Scientist: The site's most distinctive residue is a lysine in a glycine-rich motif, the kind that cradles phosphate. The target is adenosylcobinamide kinase from Peptostreptococcus: MGQIILVTGGISSGKSAFAEDLVTKISQDKSCSCTYIATASVYDDEMREKVRLHQQARQDKNWSTLEAYKNLGQIVANDDFDHGILLLDCLTMMVSNIIFEDDMDFDGLDQDKCRLKEDLVLNEIRDFVKSVRDKDLDLVLVTNEIGLGGISYNKLSRFYTQLVGRSNQYIASQSDQVYMVVSSIGVRIK

Our starting template is a 66-residue minibinder: MASGEWLRALPPEEQERARERARRLLADFEERYGREPGMRDLMFLLYVAEEDAALYDALEEVIARR

Modelled complex:
Amino acid sequence: MGQIILVTGGISSGKSAFAEDLVTKISQDKSCSCTYIATASVYDDEMREKVRLHQQARQDKNWSTLEAYKNLGQIVANDDFDHGILLLDCLTMMVSNIIFEDDMDFDGLDQDKCRLKEDLVLNEIRDFVKSVRDKDLDLVLVTNEIGLGGISYNKLSRFYTQLVGRSNQYIASQSDQVYMVVSSIGVRIK
Amino acid sequence: MASGEWLRALPPEEQERARERARRLLADFEERYGREPGMRDLMFLLYVAEEDAALYDALEEVIARR
Repeated sequence: MGQIILVTGGISSGKSAFAEDLVTKISQDKSCSCTYIATASVYDDEMREKVRLHQQARQDKNWSTLEAYKNLGQIVANDDFDHGILLLDCLTMMVSNIIFEDDMDFDGLDQDKCRLKEDLVLNEIRDFVKSVRDKDLDLVLVTNEIGLGGISYNKLSRFYTQLVGRSNQYIASQSDQVYMVVSSIGVRIK
Repeated sequence: MASGEWLRALPPEEQERARERARRLLADFEERYGREPGMRDLMFLLYVAEEDAALYDALEEVIARR
């Protein structure tokens, strides 16, 4: 049965490399291909290079890359999608790109708009999980336990942080395994 | 983790080098796109910096001063 595995950790924790090792092991055990889902790649070629450098450990792997942060459930459900393992890096940037895709007013945050964005994010995640389960795929997701440390206290940053937290809670509830990575060491907590 | 922990663990000269790198990231963005980074852009810049804890801390600090 396909496994959903959540990998969380702080900055410079080694969480991405840990997740890549999990995917590599599953790929070898099941002799299947894997797709890397890059949720941060939303700019021009110059910014893609910055994302590529962040993902440097993956440069020498023969994995397919999907640059997307939404419609993931539809993409996975497509009959042409034939990969056996997915690595999503990262849930935090997926949430960010969905809620900040259009103009949001920092000073005039509308509760109706927040509710709409919350629904969009959670529905995207639910649809993605459903498609992964329906196709019996393996999925490893990377996320942060974030706070916007030095970013000023305001309603928008609180909304974003809370929504990432809710998204992490939902994914953890749907995951078969959850790892917390500290200093490149993964500790299984579910 | 406490904000700024990794940055403050460095010698003062290295702290300032990290801050200069953080300022360069922001300046490069502003020059390339002709605008100041918004929240989406700042989240992206923090993401690309997250494997370098001192740079990440410096970037958070520089952002907070704006």

Colleague: All structures and binding effects here are computed, not measured. Mutated residues belong to the binder, and the partners they touch belong to the target.

Scientist: What about p.Phe29Asn + p.Asp41Gly + p.Glu50Lys? Phe29 rests on target Met47, and Asp41 hydrogen-bonds to Tyr43. Glu50 pairs with that lysine, Lys15, and contacts Ile11, Ser12 and Asn144.

Colleague: Predicted binding is much weaker, with no reliable pose. Facing Lys15 with another positive charge is a plausible cause, though the other mutations also remove interacting side chains.

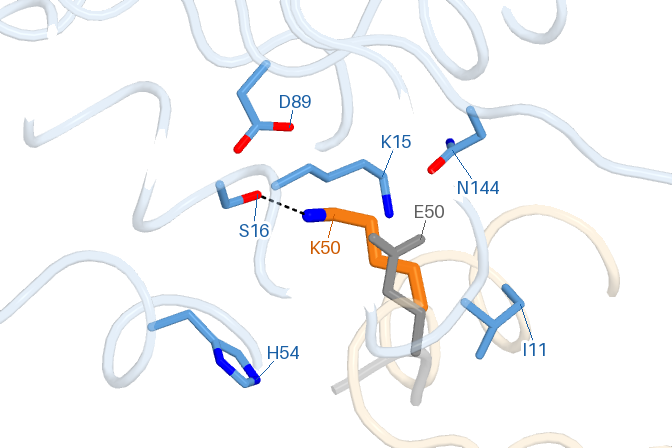
The p.Glu50Lys mutation near target Lys15 and Asn144, with the old side chain gray, the new orange and target residues blue. Dashes in these pictures mark polar contacts in a single prediction; the text goes by what most predictions agree on, which may be fewer bonds.

Scientist: And p.Leu42Tyr + p.Met43Leu + p.Glu50Asp, all in the third helix? Leu42 has no lasting partner, while Met43 touches target Leu148, Ile151 and Tyr160.

Colleague: This variant is expected to be a stronger binder and becomes the template. Asp50 keeps the Lys15 salt bridge and the backbone hydrogen bond to Ser12. Leu43 retains only Tyr160, and Tyr42 has no steady partner. Binder Tyr47 trades target His54 for a hydrogen bond to Asp89, so the helix may sit better, but no single mutation can be credited.

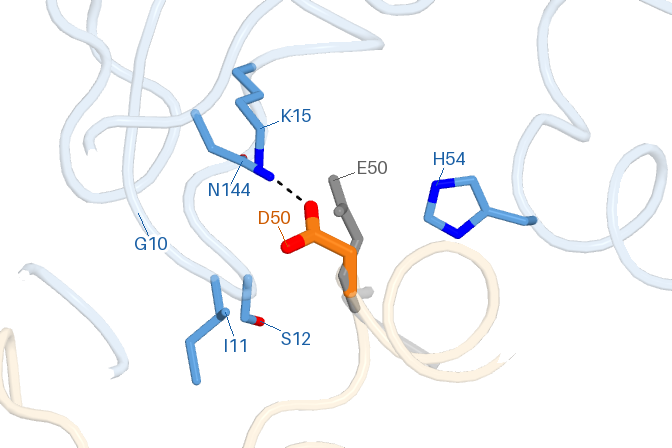
The p.Glu50Asp mutation near target Ser12 and Lys15.

Scientist: What of p.Met39Pro + p.Arg40Tyr + p.Asp50Gln? Met39 lies against target Phe100 and Leu156. Arg40 touches Phe100 and hydrogen-bonds to Asn97.

Colleague: The combination is predicted to be severely damaging, and no convincing complex emerges. Neutral glutamine cannot form the Lys15 salt bridge, and proline probably covers less hydrophobic surface.

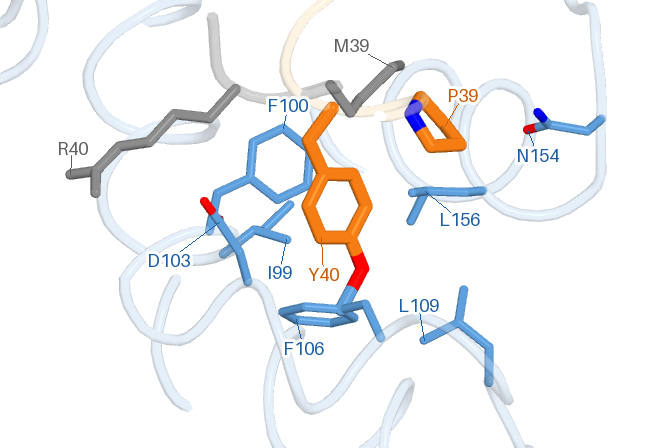
The p.Arg40Tyr and p.Met39Pro mutations near target Phe100 and Leu156.

Scientist: Consider p.Ala2Ser + p.Arg32Glu + p.Tyr33Phe + p.Arg40Leu. Ala2 has no regular contact. In the second helix, Arg32 pairs with target Glu46, and Tyr33 hydrogen-bonds to Asp44.

Colleague: Predicted binding is reduced. Glu32 finds target Lys50 but sits near the like charges of Asp44 and Glu46. Phe33 and Leu40 still pack but lose their hydrogen bonds. Repulsion and lost polar contacts likely share the blame.

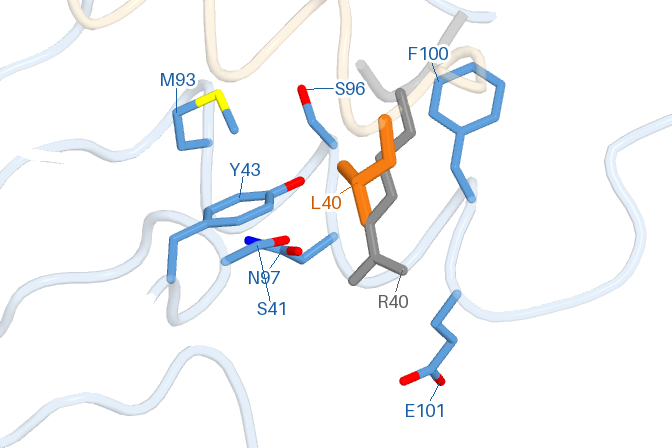
The p.Arg40Leu mutation near target Ser96, Asn97 and Phe100.

Scientist: How about p.Asp41Gln + p.Leu43Ala + p.Val48Ile + p.Asp50Pro? These residues contact target Tyr43, Tyr160, His54 and the Ser12–Lys15 stretch, respectively.

Colleague: Expect a far weaker binder, with no dependable placement. Proline has neither a charge for Lys15 nor a backbone NH to donate, which may undo that anchor.

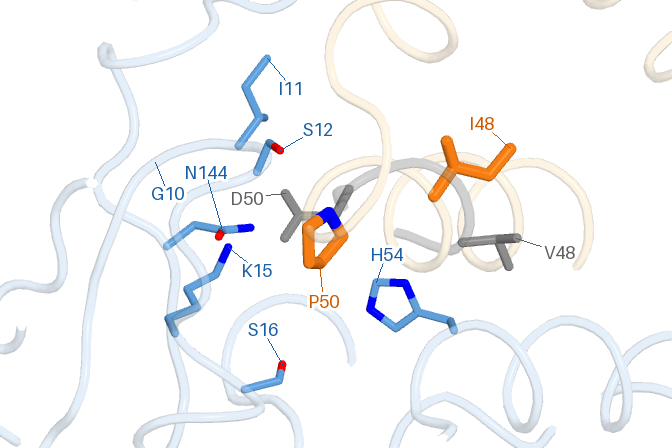
The p.Asp50Pro and p.Val48Ile mutations, overlaid on the template's pose near target Ser12, Lys15 and His54.

Scientist: And p.Arg32Leu + p.Arg40Glu + p.Phe44Tyr + p.Glu60Asp? Besides both arginines, that changes Phe44, nestled among target Ala40, Tyr43, Met47, Val51 and Met93, and Glu60, which touches Ile151.

Colleague: Predicted binding is greatly reduced, and the binder shifts. Leu32 loses the salt bridge, Glu40 approaches target Asp103, Tyr44 loses Met47 and Val51, and Asp60 only grazes the surface. Charge mismatch and a hydroxyl in a greasy pocket could both contribute.

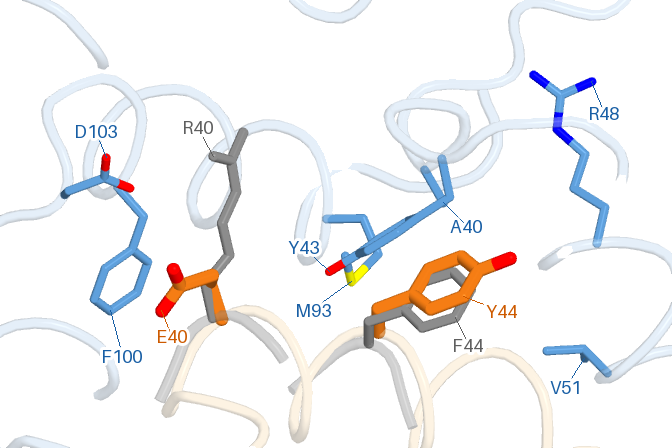
The p.Phe44Tyr and p.Arg40Glu mutations near target Tyr43, Met93 and Asp103.

Scientist: What happens with p.Met39Glu + p.Arg40Asn + p.Tyr47Ala + p.Tyr56Gly? Tyr47 sits among target Ala40, Val51, Cys90 and Met93, hydrogen-bonding to Gln55 and Asp89. Tyr56 leans on Ile11.

Colleague: Predicted binding is far weaker, and the pose is uncertain. Removing two rings while putting a charge against a hydrophobic patch probably costs too much packing.

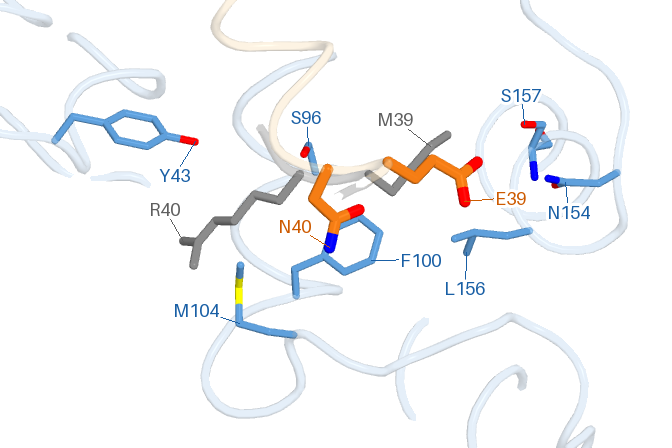
The p.Arg40Asn and p.Met39Glu mutations, overlaid on the template's pose near target Phe100 and Leu156.

Scientist: Take p.Arg40Ile + p.Asp52Glu + p.Tyr56Trp. Asp52, in a loop, only brushes target Ser12.

Colleague: These are predicted to be very damaging, leaving no trustworthy pose. Isoleucine cannot replace arginine's hydrogen bond to target Asn97, and tryptophan might crowd Ile11.

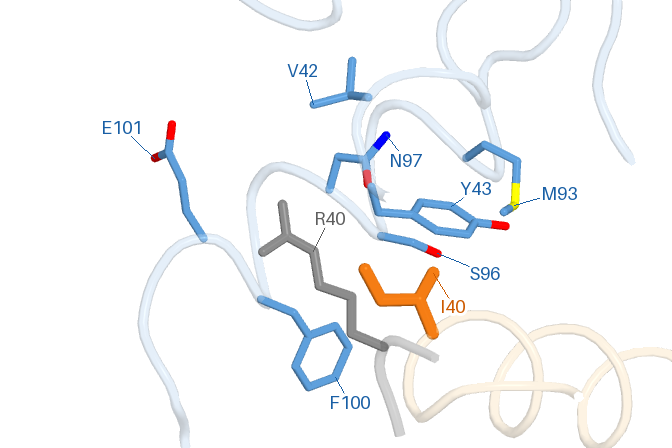
The p.Arg40Ile mutation near target Asn97 and Phe100.

Scientist: What about p.Arg40Trp + p.Leu45Trp + p.Asp50Tyr? Leu45 hardly reaches target Met47, and the others are the partners of Asn97 and Lys15.

Colleague: The variant is expected to be a much weaker binder and finds no clear position. Three large rings may not fit, and the acid facing Lys15 is gone.

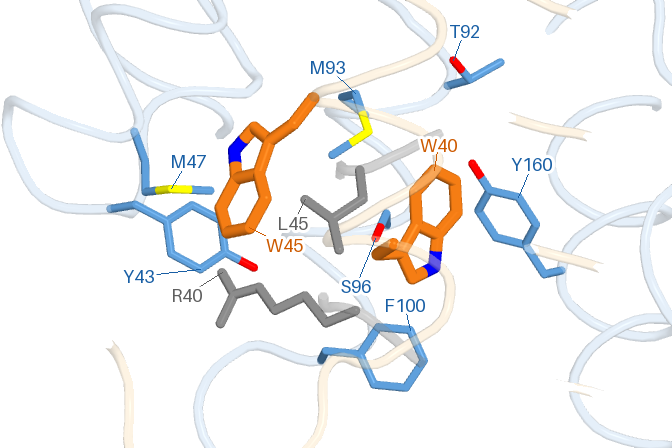
The p.Arg40Trp and p.Leu45Trp mutations, overlaid on the template's pose near target Met47 and Phe100.

Scientist: And p.Arg40Met + p.Phe44Ala + p.Tyr56Trp, at the contacts with target Asn97, the Met93 pocket and Ile11?

Colleague: Predicted binding is sharply reduced, without a credible complex. Alanine would presumably leave the pocket largely empty, though the other mutations may matter too.

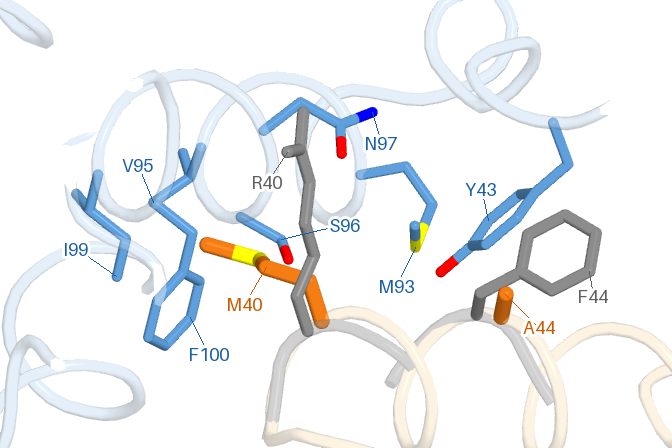
The p.Arg40Met and p.Phe44Ala mutations, overlaid on the template's pose near target Tyr43, Met93 and Asn97.

Scientist: Consider p.Arg32Ala + p.Tyr33Ile + p.Ala53Tyr + p.Asp57Asn. The first two residues engage target Glu46 and Asp44. Ala53 skims Ile11 and Ser12, while Asp57 has no steady partner.

Colleague: Predicted binding is weaker. Tyr53 now packs against Ile11 and Ser12, Ala32 touches Lys50, and Ile33 keeps Tyr43 and Met47. That apparently cannot repay the lost salt bridge and hydrogen bond to the target's acids.

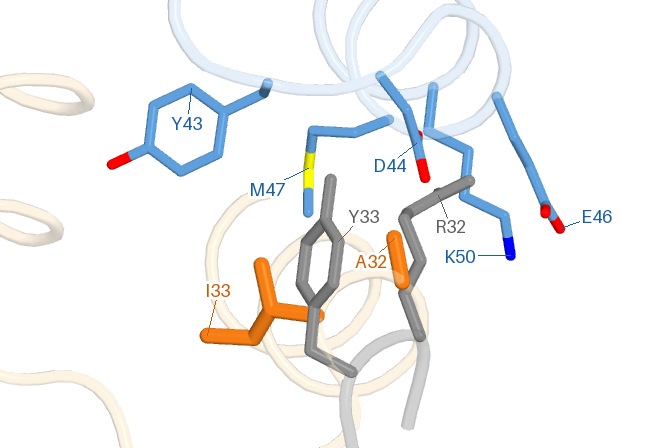
The p.Arg32Ala and p.Tyr33Ile mutations near target Asp44, Glu46 and Met47.

Scientist: How does p.Asp41Tyr + p.Tyr47Leu + p.Tyr56His fare? The original residues contact target Tyr43, the pocket around Asp89, and Ile11.

Colleague: It is predicted to be highly damaging, and no pose is well supported. Leucine lacks tyrosine's reach and hydroxyl, so losing the Asp89 hydrogen bond is one likely factor.

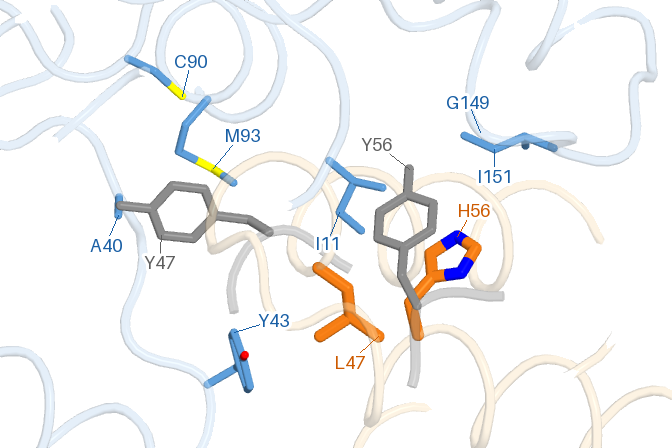
The p.Tyr47Leu and p.Tyr56His mutations near target Cys90, Met93 and Ile11.

Scientist: And p.Asp28Glu + p.Met39Phe + p.Ala53Gly + p.Glu60Val? Asp28 has no stable contact. Met39 touches target Phe100 and Leu156, Ala53 skims Ile11 and Ser12, and Glu60 meets Ile151.

Colleague: Predicted binding is improved, making this the template. Phe39 keeps both partners and adds Leu148, Tyr153, Ser157 and Tyr160. Glu28 reaches target Lys50, while Gly53 and Val60 keep their predecessors' contacts. Binder Tyr42, carried forward from earlier, now packs against Leu148 and Tyr153. Fuller hydrophobic coverage and the new salt bridge probably help, though their shares are unknown.

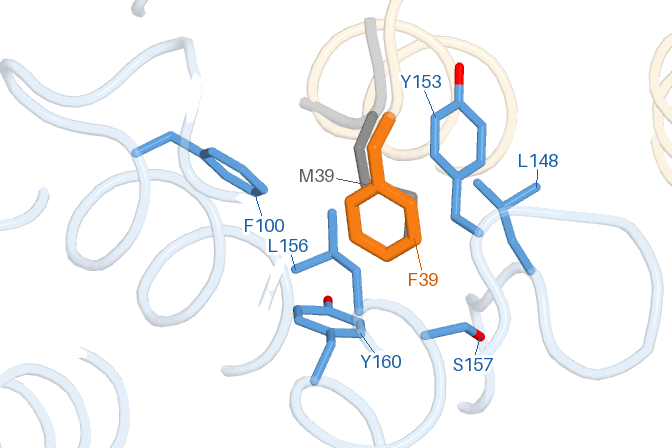
The p.Met39Phe mutation among target Phe100, Leu148, Tyr153 and Tyr160.

Scientist: What of p.Trp6Thr + p.Phe39Thr + p.Val48Trp? Trp6 hydrogen-bonds to the backbone of target Ile11 and touches Ser12. Val48 rests on Val51.

Colleague: This one is expected to be a far weaker binder. Thr6 loses contact, Thr39 keeps only Phe100 and Leu156, and Trp48 lies against Lys50 and His54. Binder Glu28 and Tyr42 also lose their partners. Threonine is probably too small for either ring's job.

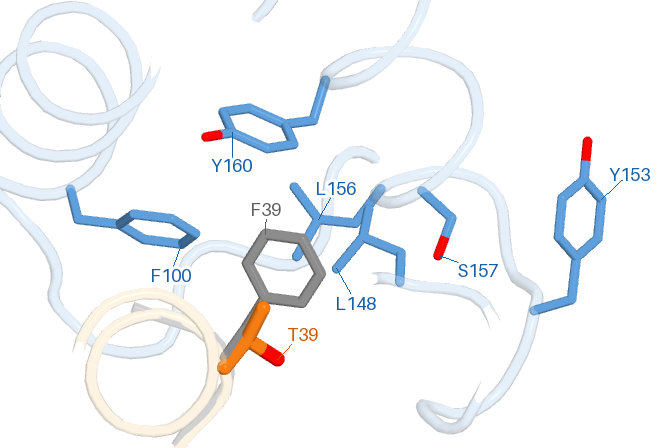
The p.Phe39Thr mutation near target Phe100 and Leu156.

Scientist: Take p.Phe39Tyr + p.Leu43Ala + p.Phe44Val + p.Tyr56Leu. Leu43 now touches target Gly147 and Tyr160, while the rings cover the Phe100 patch, the Met93 pocket and Ile11.

Colleague: Predicted binding is much reduced. Tyr39 hydrogen-bonds to Asn154 but packs only against Phe100 and Leu156. Ala43 meets Met93 and Leu148, Val44 touches just Ser41 and Met47, and Leu56 keeps Ile11. The third helix seems to fill the site less well.

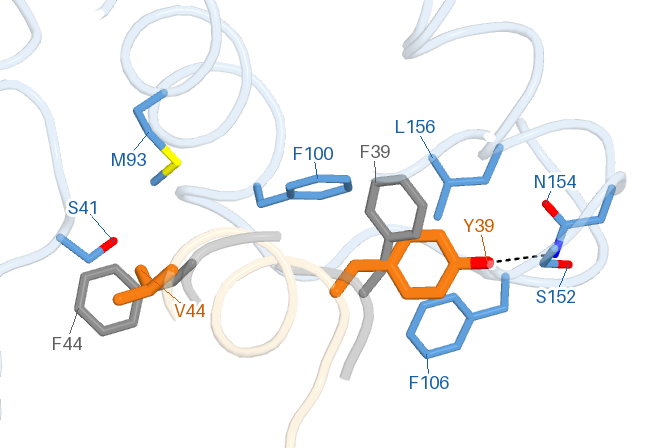
The p.Phe39Tyr and p.Phe44Val mutations near target Phe100, Asn154 and Ser41.

Scientist: And p.Arg40Met + p.Phe44Tyr + p.Tyr47Phe + p.Asp52Asn? Arg40 and Tyr47 hydrogen-bond to target Asn97 and Asp89, Phe44 occupies its pocket, and Asp52 grazes His54.

Colleague: Predicted binding is far weaker. Met40 and Phe47 keep most packing but lose those hydrogen bonds. Tyr44 bonds to the backbone of target Met47 while leaving Ala40 and Met93, and Asn52 has no steady contact. Where a hydroxyl sits appears to matter, though none of these mutations is isolated.

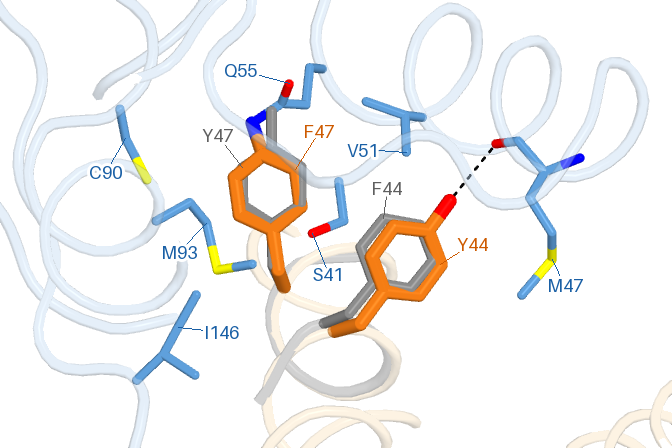
The p.Tyr47Phe and p.Phe44Tyr mutations near target Met47, Cys90 and Met93.

Scientist: Which design comes out best overall?

Colleague: The template carrying p.Asp28Glu + p.Met39Phe + p.Leu42Tyr + p.Met43Leu + p.Glu50Asp + p.Ala53Gly + p.Glu60Val. Its interface is confidently modelled, and it is expected to be a much stronger binder than the start: MASGEWLRALPPEEQERARERARRLLAEFEERYGREPGFRDYLFLLYVADEDGALYDALVEVIARR

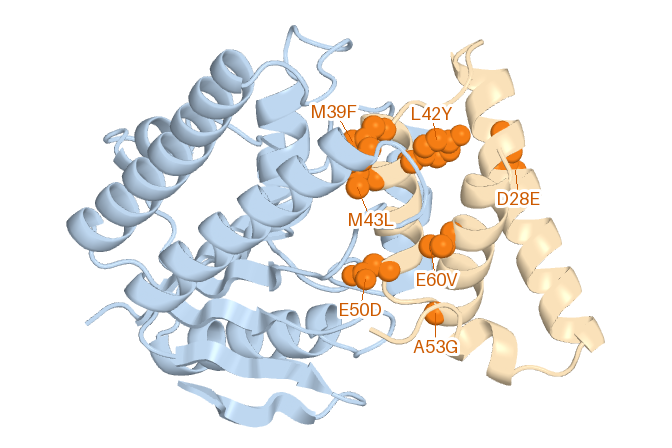
The final complex, with the target pale blue, the binder pale orange and side chains that differ from the start as orange spheres.

Scientist: So what does this target want?

Colleague: The predictions favor a third helix rich in aromatics: binder Phe39 on the patch around target Phe100 and Tyr160, Phe44 against Tyr43 and Met93, and Tyr47 offering its hydroxyl to Asp89. They favor acids facing target Lys15, supplied by binder Asp50 and the unmutated Glu51, which also hydrogen-bonds to the backbone from Ser13 to Ser16. Around these, binder Arg40 engages target Asn97, Arg32 and Tyr33 meet Asp44 and Glu46, and Glu28 pairs with Lys50.

They disfavor shrinking those rings, adding hydroxyls at binder positions 39 or 44, removing the acid at 50, and replacing the arginines at 32 or 40. Because mutations always come in groups, each preference is an inference.